Engineer: The binder covers a largely helical, methionine-rich surface of the DNA/RNA-binding protein Alba, with polar and charged residues around its edge.

The target sequence is: MSKEAKPREREQNSVFVGRRPTMNYVMATMMILNTGEDCTVKARGRAISHAVDVCEILRNRFLKGTEYKDIRLSTEQLEGENGQSNNVSSIEIVLAPPK

The starting design, an 84-residue minibinder, is: DFKLDLSDANVDFPGSDDNGNMTFATAIKIYLVFLKMAIKVGKLLKKAIKDGSKDVPKIRETYIRFSNLAAQALKEIYENHIAQ

The predicted pose of the binder on its target:
């Protein structure tokens, strides 16, 4: 048998950082990393600084040895309720658990 | 691949973006979350061993990771909020 079970959703290994307390996102990220899997921390616009804080607090205070596997920057086009289009900066930070 | 229900990570913490100023209540909450997860994974590990599952090594590593974080959280409570 050469079939492999594929991960069903990348969203289960992602944490989208918003306006909640920093520790909410640190905890959620650690939960994923503690399963031995990578975690992608995502944020948009003003939340990007917060996402960087989440990753750095996690790496320096909780899971020393966590690696930045990739950092991706992009522009996303978001549509408001009135159909107004806004470009917003977006970040995806891929973390690998400590060995 | 084993999957773990991570809904216990949906815990609200007090305060805002304070990265170094952890209250006693927050520290206790962090400890209890990791302890709860260690217990949950420990039950999964016991079942996986009994069933002869190929996932035993991964579940064991996950158990160890959560157990170590719970232990570290407890140590930090003692050092930062009890002993000086």
């Amino acid at each position: 048998m050469s079939k492999e079970a594929k991960p069903r959703e990348r969203e289960q290994n992602s944490v989208f950082v918003g306006r909640r307390p920093t520790m909410n996102y640190v905890m959620a990220t650690m939960m994923i990393l503690n399963t031995g899997e990578d975690c992608t921390v995502k944020a948009r616009g003003r939340a990007i600084s917060h996402a960087v804080d989440v990753c750095e607090i996690l790496r320096n205070r909780f899971l020393k040895g966590t690696e930045y596997k990739d950092i991706r920057l992009s522009t996303e086009q978001l549509e408001g309720e009135n159909g107004q289009s806004n470009n917003v900066s977006s970040i995806e930070i891929v973390l690998a658990p400590p060995k | 691949d084993f999957k773990l229900d991570l809904s216990d990570a949906n815990v609200d913490f007090p305060g805002s973006d304070d990265n170094g100023n952890m209250t006693f209540a927050t520290a206790i909450k962090i400890y209890l979350v990791f302890l709860k997860m260690a217990i949950k994974v420990g039950k999964l590990l016991k079942k996986a061993i009994k069933d002869g599952s190929k996932d035993v090594p991964k579940i064991r590593e996950t158990y160890i990771r959560f157990s170590n974080l719970a232990a570290q959280a407890l140590k930090e409570i003692y050092e930062n909020h009890i002993a000086q």

How do the two meet?

Analyst: The binder lays a long loop and two helices over target M23, M27, M30 and M31, reaching F62 on one side and N34, T35 and E37 on another. All the structures here are generated by a model, and each effect on binding is predicted by scoring them, with nothing measured.

Engineer: Each round builds on the best design so far. The first makes L6F and F13I in the binder's loop. How does it fare?

Analyst: The calculation strongly disfavors the pair. In the starting design, L6 rests on target M31 and I32, while F13 lies against M23, N24 and M27 and hydrogen-bonds to N24 through its backbone. The variant has no reliable placement on the target. One edit may crowd its site and the other underfill it, but their effects cannot be separated.

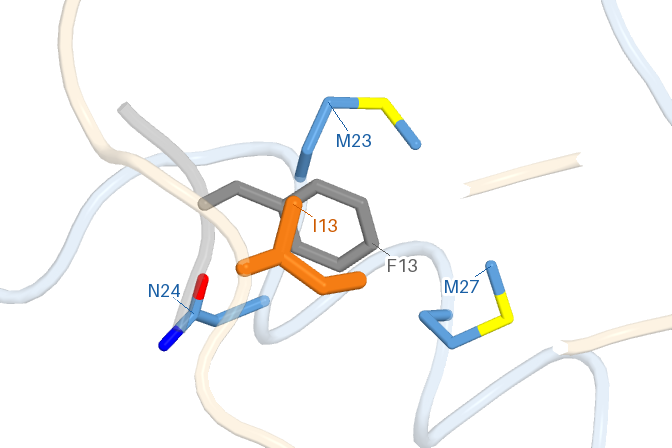
F13I overlaid on the earlier pose, with the old side chain gray, the new one orange, and target M23, N24 and M27 blue. In every panel, a dashed line is a polar contact in that particular model; the discussion ignores those that don't recur across predictions.

Engineer: What about K58I, in the binder's second helix?

Analyst: It is far inferior by the score. K58 forms a salt bridge with target E37, which an uncharged isoleucine cannot do. That loss may be why the model finds no convincing way to seat the variant.

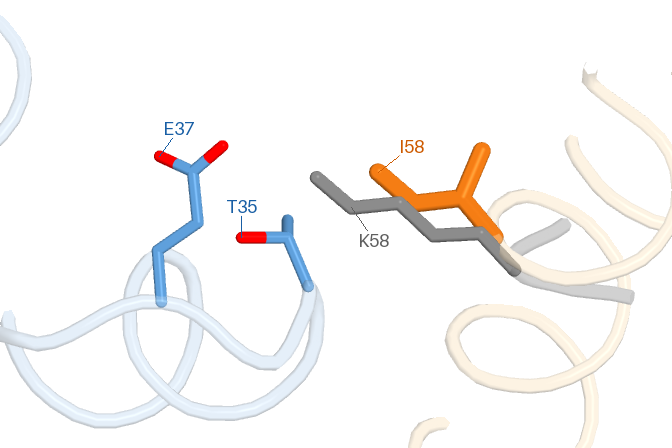
K58I laid onto the earlier pose, with target T35 and E37.

Engineer: And M37L in the first helix, together with R65S in the second?

Analyst: That pair is heavily disfavored. Binder M37 touches target M31, and R65 lies along N34 and hydrogen-bonds to the backbone of P98. After the edits, the binding arrangement is uncertain. Serine probably cannot reach that backbone, though branched leucine could also fit worse than flexible methionine.

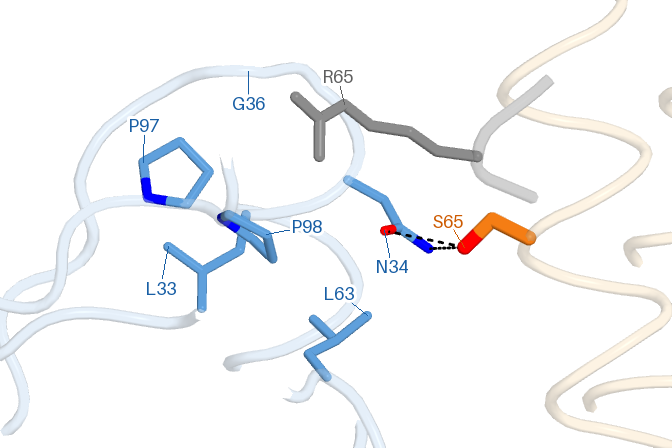
R65S with target L33, N34, G36, L63, P97 and P98.

Engineer: How does L4D do, near the start of the binder's loop?

Analyst: By the score it is much inferior. L4 only grazes target T35, yet the aspartate variant cannot be placed with confidence. The contacts do not explain so large an effect.

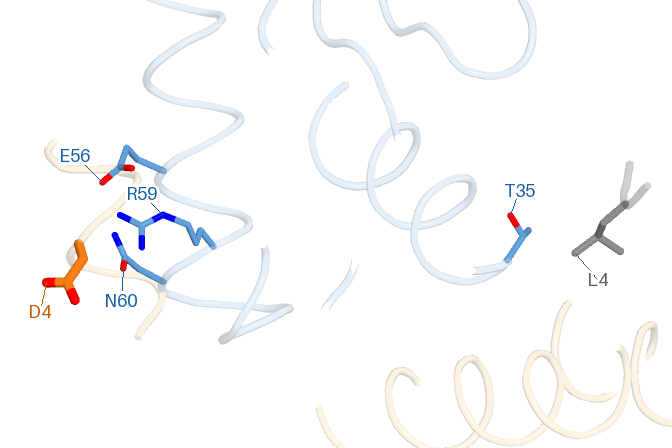
L4D superposed on the earlier pose, with target T35, E56, R59 and N60.

Engineer: What happens with A9F, further along that loop?

Analyst: The calculation disfavors it by a wide margin. Alanine's methyl group sits against target M31, and with phenylalanine no dependable complex emerges. Even a hydrophobic surface needs room for a ring, and this spot probably lacks it.

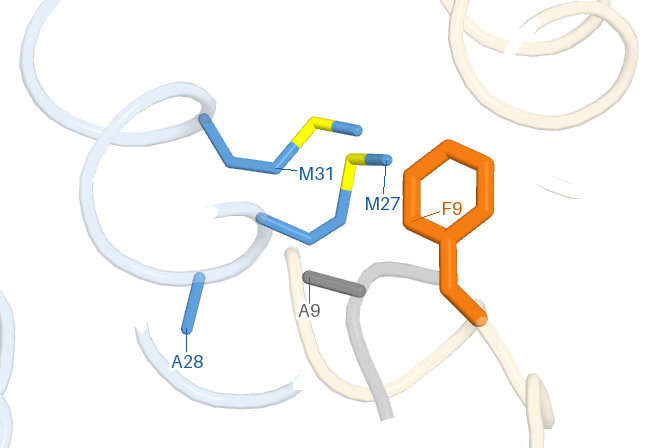
A9F on the earlier pose, beside target M27, A28 and M31.

Engineer: This round makes T62N in the second helix. What is the result?

Analyst: It comes out far inferior. Binder T62 leans on target T35, whereas the asparagine variant has no settled position. Trading threonine's methyl group and branched shape for a polar amide may spoil the local fit, though one small contact is a thin explanation.

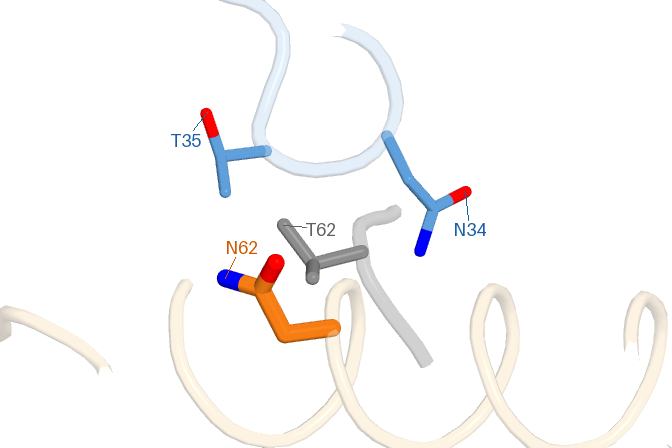
T62N near target N34 and T35.

Engineer: And F66D, a turn further along?

Analyst: Strongly disfavored. The binder's F66 ring covers target M31 and N34, and the model cannot reliably dock the variant. Aspartate would remove that cover and put a charge beside methionine, where shedding its water is likely to be costly.

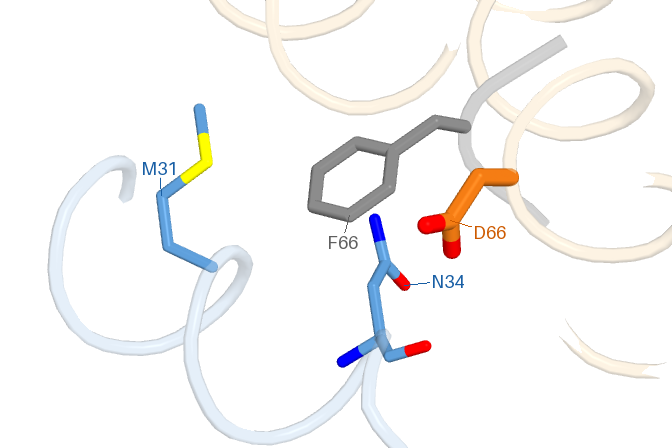
F66D overlaid on the earlier pose, with target M31 and N34.

Engineer: How does F66H compare with the best design so far?

Analyst: It too is far inferior by the score, so the starting design stays. Histidine offers target M31 and N34 a flat ring, but the pose is again uncertain. Together, the two substitutions suggest that phenylalanine's size and hydrophobicity matter, and that a smaller, polar ring is not enough.

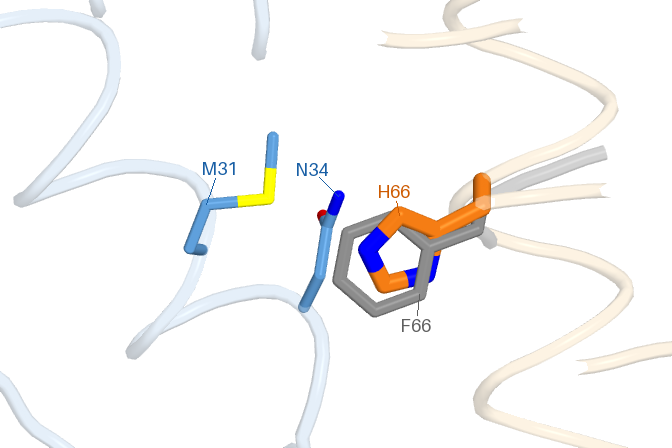
F66H next to target M31 and N34.

Engineer: What does I30F do, in the first helix?

Analyst: The calculation favors it, and it becomes part of the best design so far. I30 contacts target M23, M27 and F62; phenylalanine keeps those partners and also reaches M30. Flexible methionines mold well around aromatic rings, so the ring plausibly fills this patch more fully. Elsewhere, binder L6 picks up target T35 as binder T62 loses it, and binder D18 meets target T22 and hydrogen-bonds to its backbone.

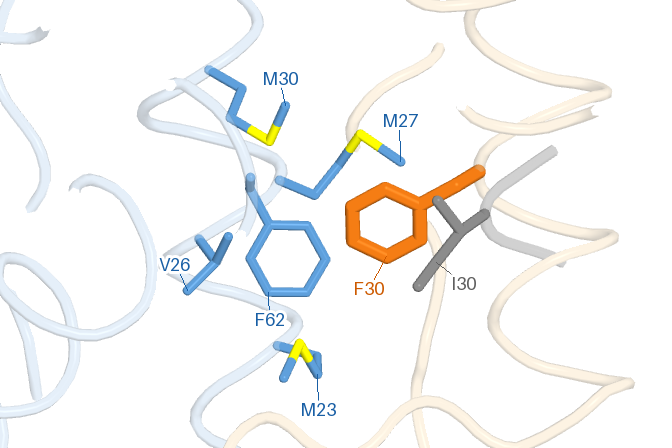
I30F among target M23, V26, M27, M30 and F62.

Engineer: With F30 carried forward, how does L6V fare in the loop?

Analyst: It is much inferior by the score. L6 now spans target M31, I32 and T35, and the valine variant has no trustworthy placement. Valine is hydrophobic too, but shorter and branched nearer the backbone, so it probably cannot cover the same ground.

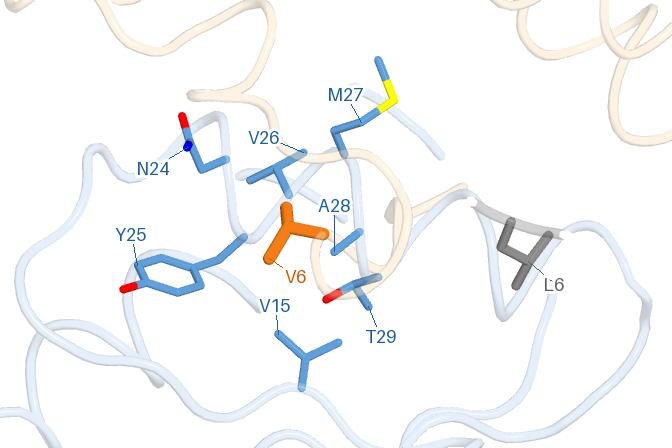
L6V laid onto the earlier pose, with target V15 and the stretch from N24 to T29.

Engineer: And F34W, in the first helix?

Analyst: The calculation sharply disfavors it. Binder F34 nestles among target M27, M30 and M31, while tryptophan leaves the complex poorly defined. The likely reading is that its double ring is too bulky for the space.

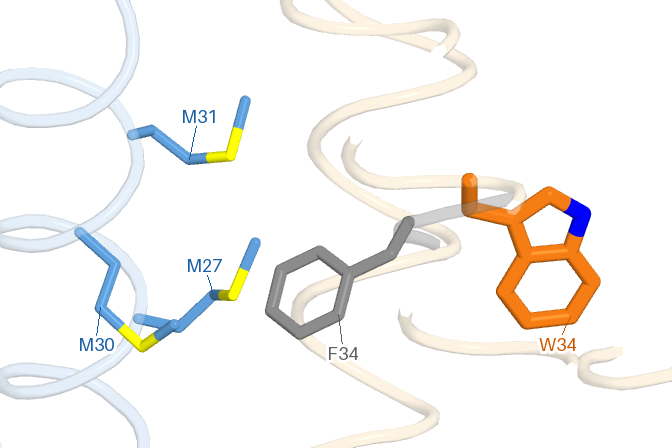
F34W with target M27, M30 and M31.

Engineer: This round pairs A9G in the loop with L44A in the first helix. What comes of it?

Analyst: The pair is superior by the score, and both edits are kept. Where A9 rests on target M31, glycine only brushes M27, A28 and M31. Position 44 has no lasting contact with the target as either leucine or alanine. The contacts do not account for the gain. Glycine may let the loop settle differently, but neither edit can be credited alone.

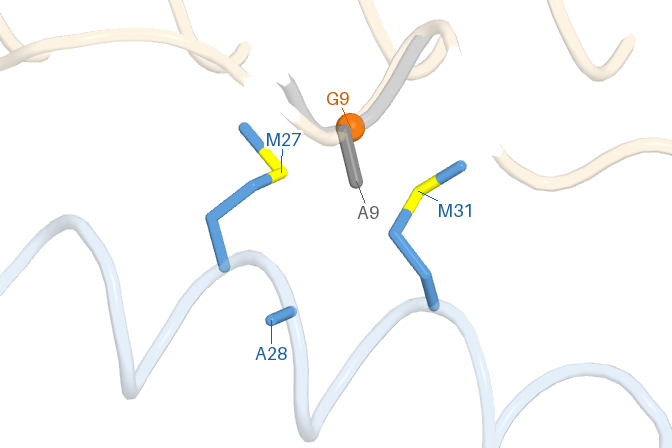
A9G beside target M27, A28 and M31.

Engineer: What about F30M with V33L, both in the first helix?

Analyst: They are strongly disfavored. Methionine at binder position 30 keeps target M27 and F62 but loses M23, and leucine at 33 keeps M27 but loses M31. The binder's loop also gives up a salt bridge from D12 to target R20, and D18's contacts with T22. Thinner coverage of the methionines is a plausible cause, and either edit could contribute.

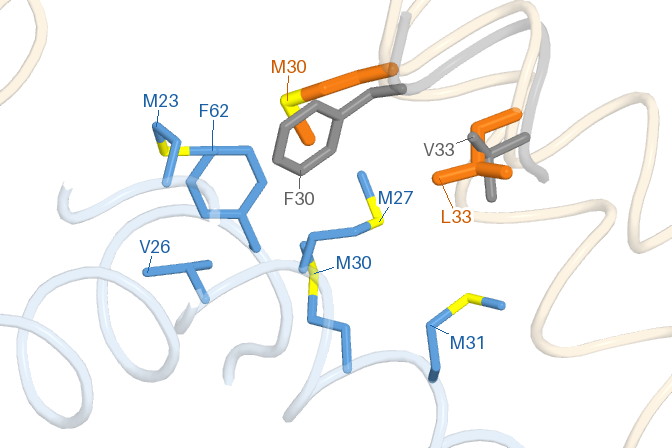
F30M and V33L with target M23, V26, M27, M30, M31 and F62.

Engineer: And V11M in the loop, combined with V33A?

Analyst: The score puts that far below the best design so far. Position 11 goes from skimming target N24 to making a backbone hydrogen bond with it. However, alanine at 33 loses valine's hold on M27 and M31, and binder L6 slips off T35. The lost hydrophobic contact may outweigh the new bond, although the edits are not tested separately.

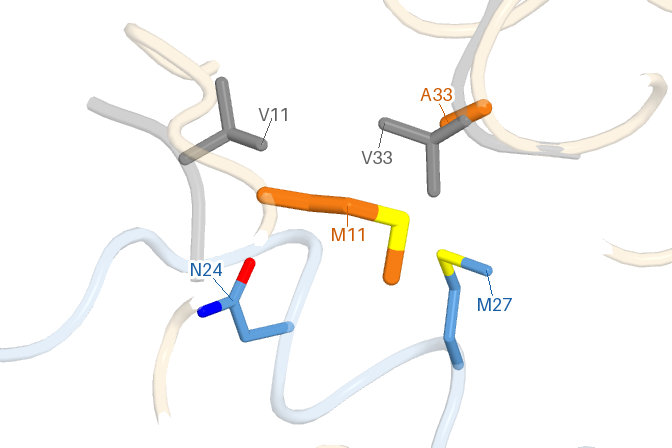
V11M and V33A near target N24 and M27, with the old binder laid onto the new pose.

Engineer: How does R65T do on its own, in the second helix?

Analyst: It is heavily disfavored by the calculation. Arginine runs past target N34 to bond with the backbone of P98, and with threonine the binder cannot be confidently positioned. As a single edit, this shows that position 65 matters to the prediction, probably because it needs a long hydrogen-bond donor.

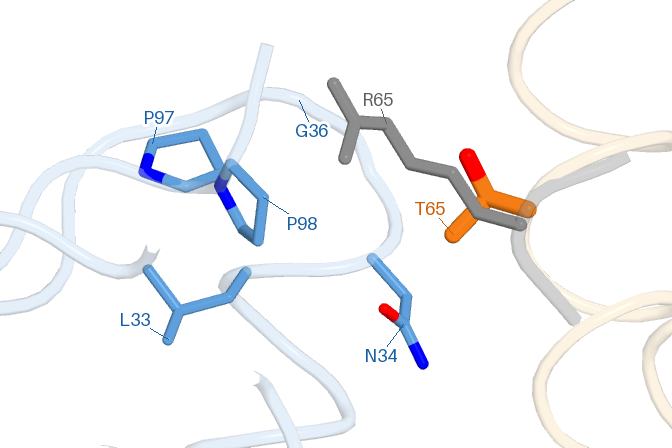
R65T on the earlier pose, with target L33, N34, G36, P97 and P98.

Engineer: What happens with L69S, in the same helix?

Analyst: The calculation favors it, and it is carried forward. L69 touches target M30, N34 and L63; serine exchanges those contacts for a hydrogen bond to N34. A small hydroxyl may suit that amide better than leucine does. The interface also shifts: binder S16 and M22 gain target M23, and R65 gains G36, while D12 loses its salt bridge to R20 and D18 leaves T22. Those loop contacts therefore look dispensable, and the benefit may come partly from the rearrangement.

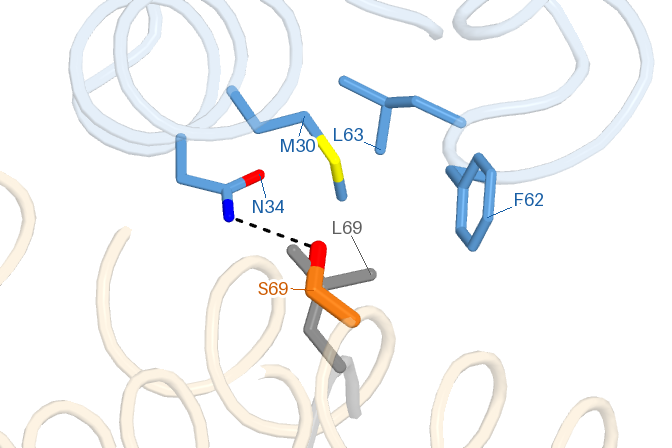
L69S among target M30, N34, F62 and L63.

Engineer: And D12Y, in the loop?

Analyst: It is about level by the score, so D12 stays. Aspartate hydrogen-bonds to target N24, whereas tyrosine lies against P21. Aromatic rings often pair well with proline, and one interaction seems to make up for the other.

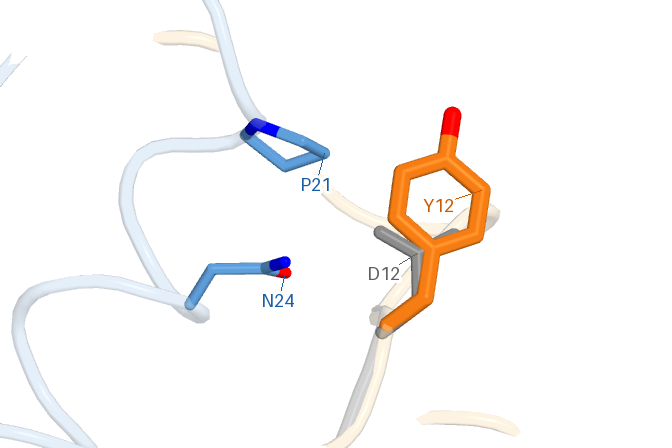
D12Y with target P21 and N24.

Engineer: What is the outcome for R65V, in the second helix?

Analyst: It is far inferior. Binder R65 by now contacts target N34, G36 and P97 as well as bonding to the P98 backbone, and the valine variant yields no credible pose. Serine, threonine and valine all lack arginine's length and charge, which suggests that a short side chain will not serve, polar or not.

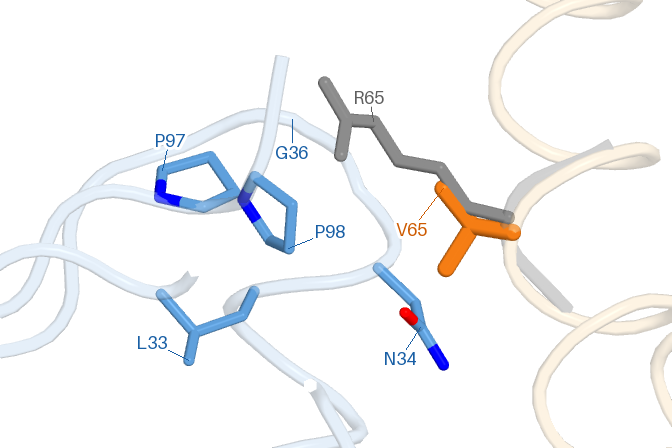
R65V superposed on the earlier pose, with target L33, N34, G36, P97 and P98.

Engineer: How about F34L, in the first helix?

Analyst: The calculation has no clear preference, and F34 is retained. Leucine touches target M27 and M30 just as phenylalanine does. In the binder's loop, S16 and D17 gain hydrogen bonds to target M23 and T22 respectively, but L6 loses T35, and D18 approaches the similarly charged target D53. Position 34 seems to accept moderate hydrophobic bulk with or without a ring.

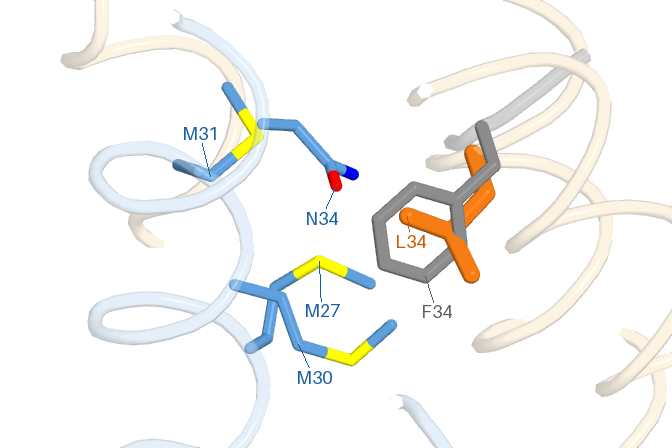
F34L beside target M27, M30, M31 and N34.

Engineer: Which design ranks highest overall?

Analyst: The one carrying A9G, I30F, L44A and L69S. It is far superior to the start by the score, and its interface is predicted with confidence.

Its sequence is: DFKLDLSDGNVDFPGSDDNGNMTFATAIKFYLVFLKMAIKVGKALKKAIKDGSKDVPKIRETYIRFSNSAAQALKEIYENHIAQ

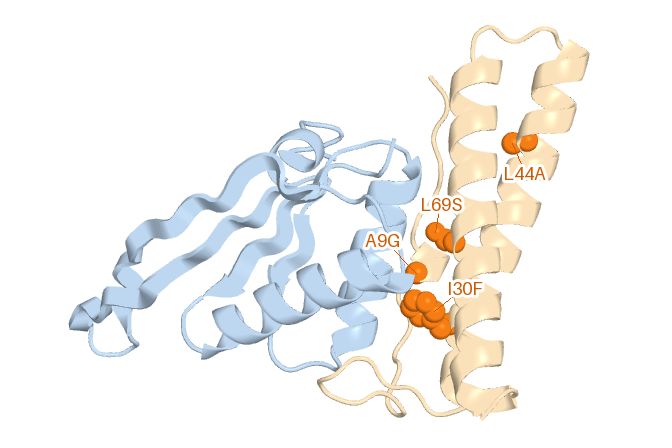
The whole final complex, with the target pale blue, the binder pale orange and the side chains that differ from the start as orange spheres.

Engineer: So what does this target want from a binder?

Analyst: The predictions favor closely fitted hydrophobic cover for its methionines. Binder F30 lies against target M23, M27 and F62, supported from the loop by F13 and M22. V33 and F34 cover target M27, and L6, M37 and F66 surround M31. The preferred side chains are phenylalanine at 30 and 66, leucine at 6, either of those at 34, and something small at 9. Valine looks safest at 33, though it is only changed in pairs.

Around the edge, they favor polar groups with suitable reach: arginine at 65 for the target's P98 backbone and serine at 69 for N34. In the final model, binder N19, G20 and Q72 also hydrogen-bond to target R61, and E76 forms a salt bridge with it, though no edit tests these. Position 12 accepts aspartate or tyrosine.

They argue against a large ring at 9, tryptophan at 34, polar or charged replacements at 66, and shorter side chains at 6 or 65. L4D, K58I and T62N are also strongly disfavored in the starting design, so a position with little contact should not be assumed free to change.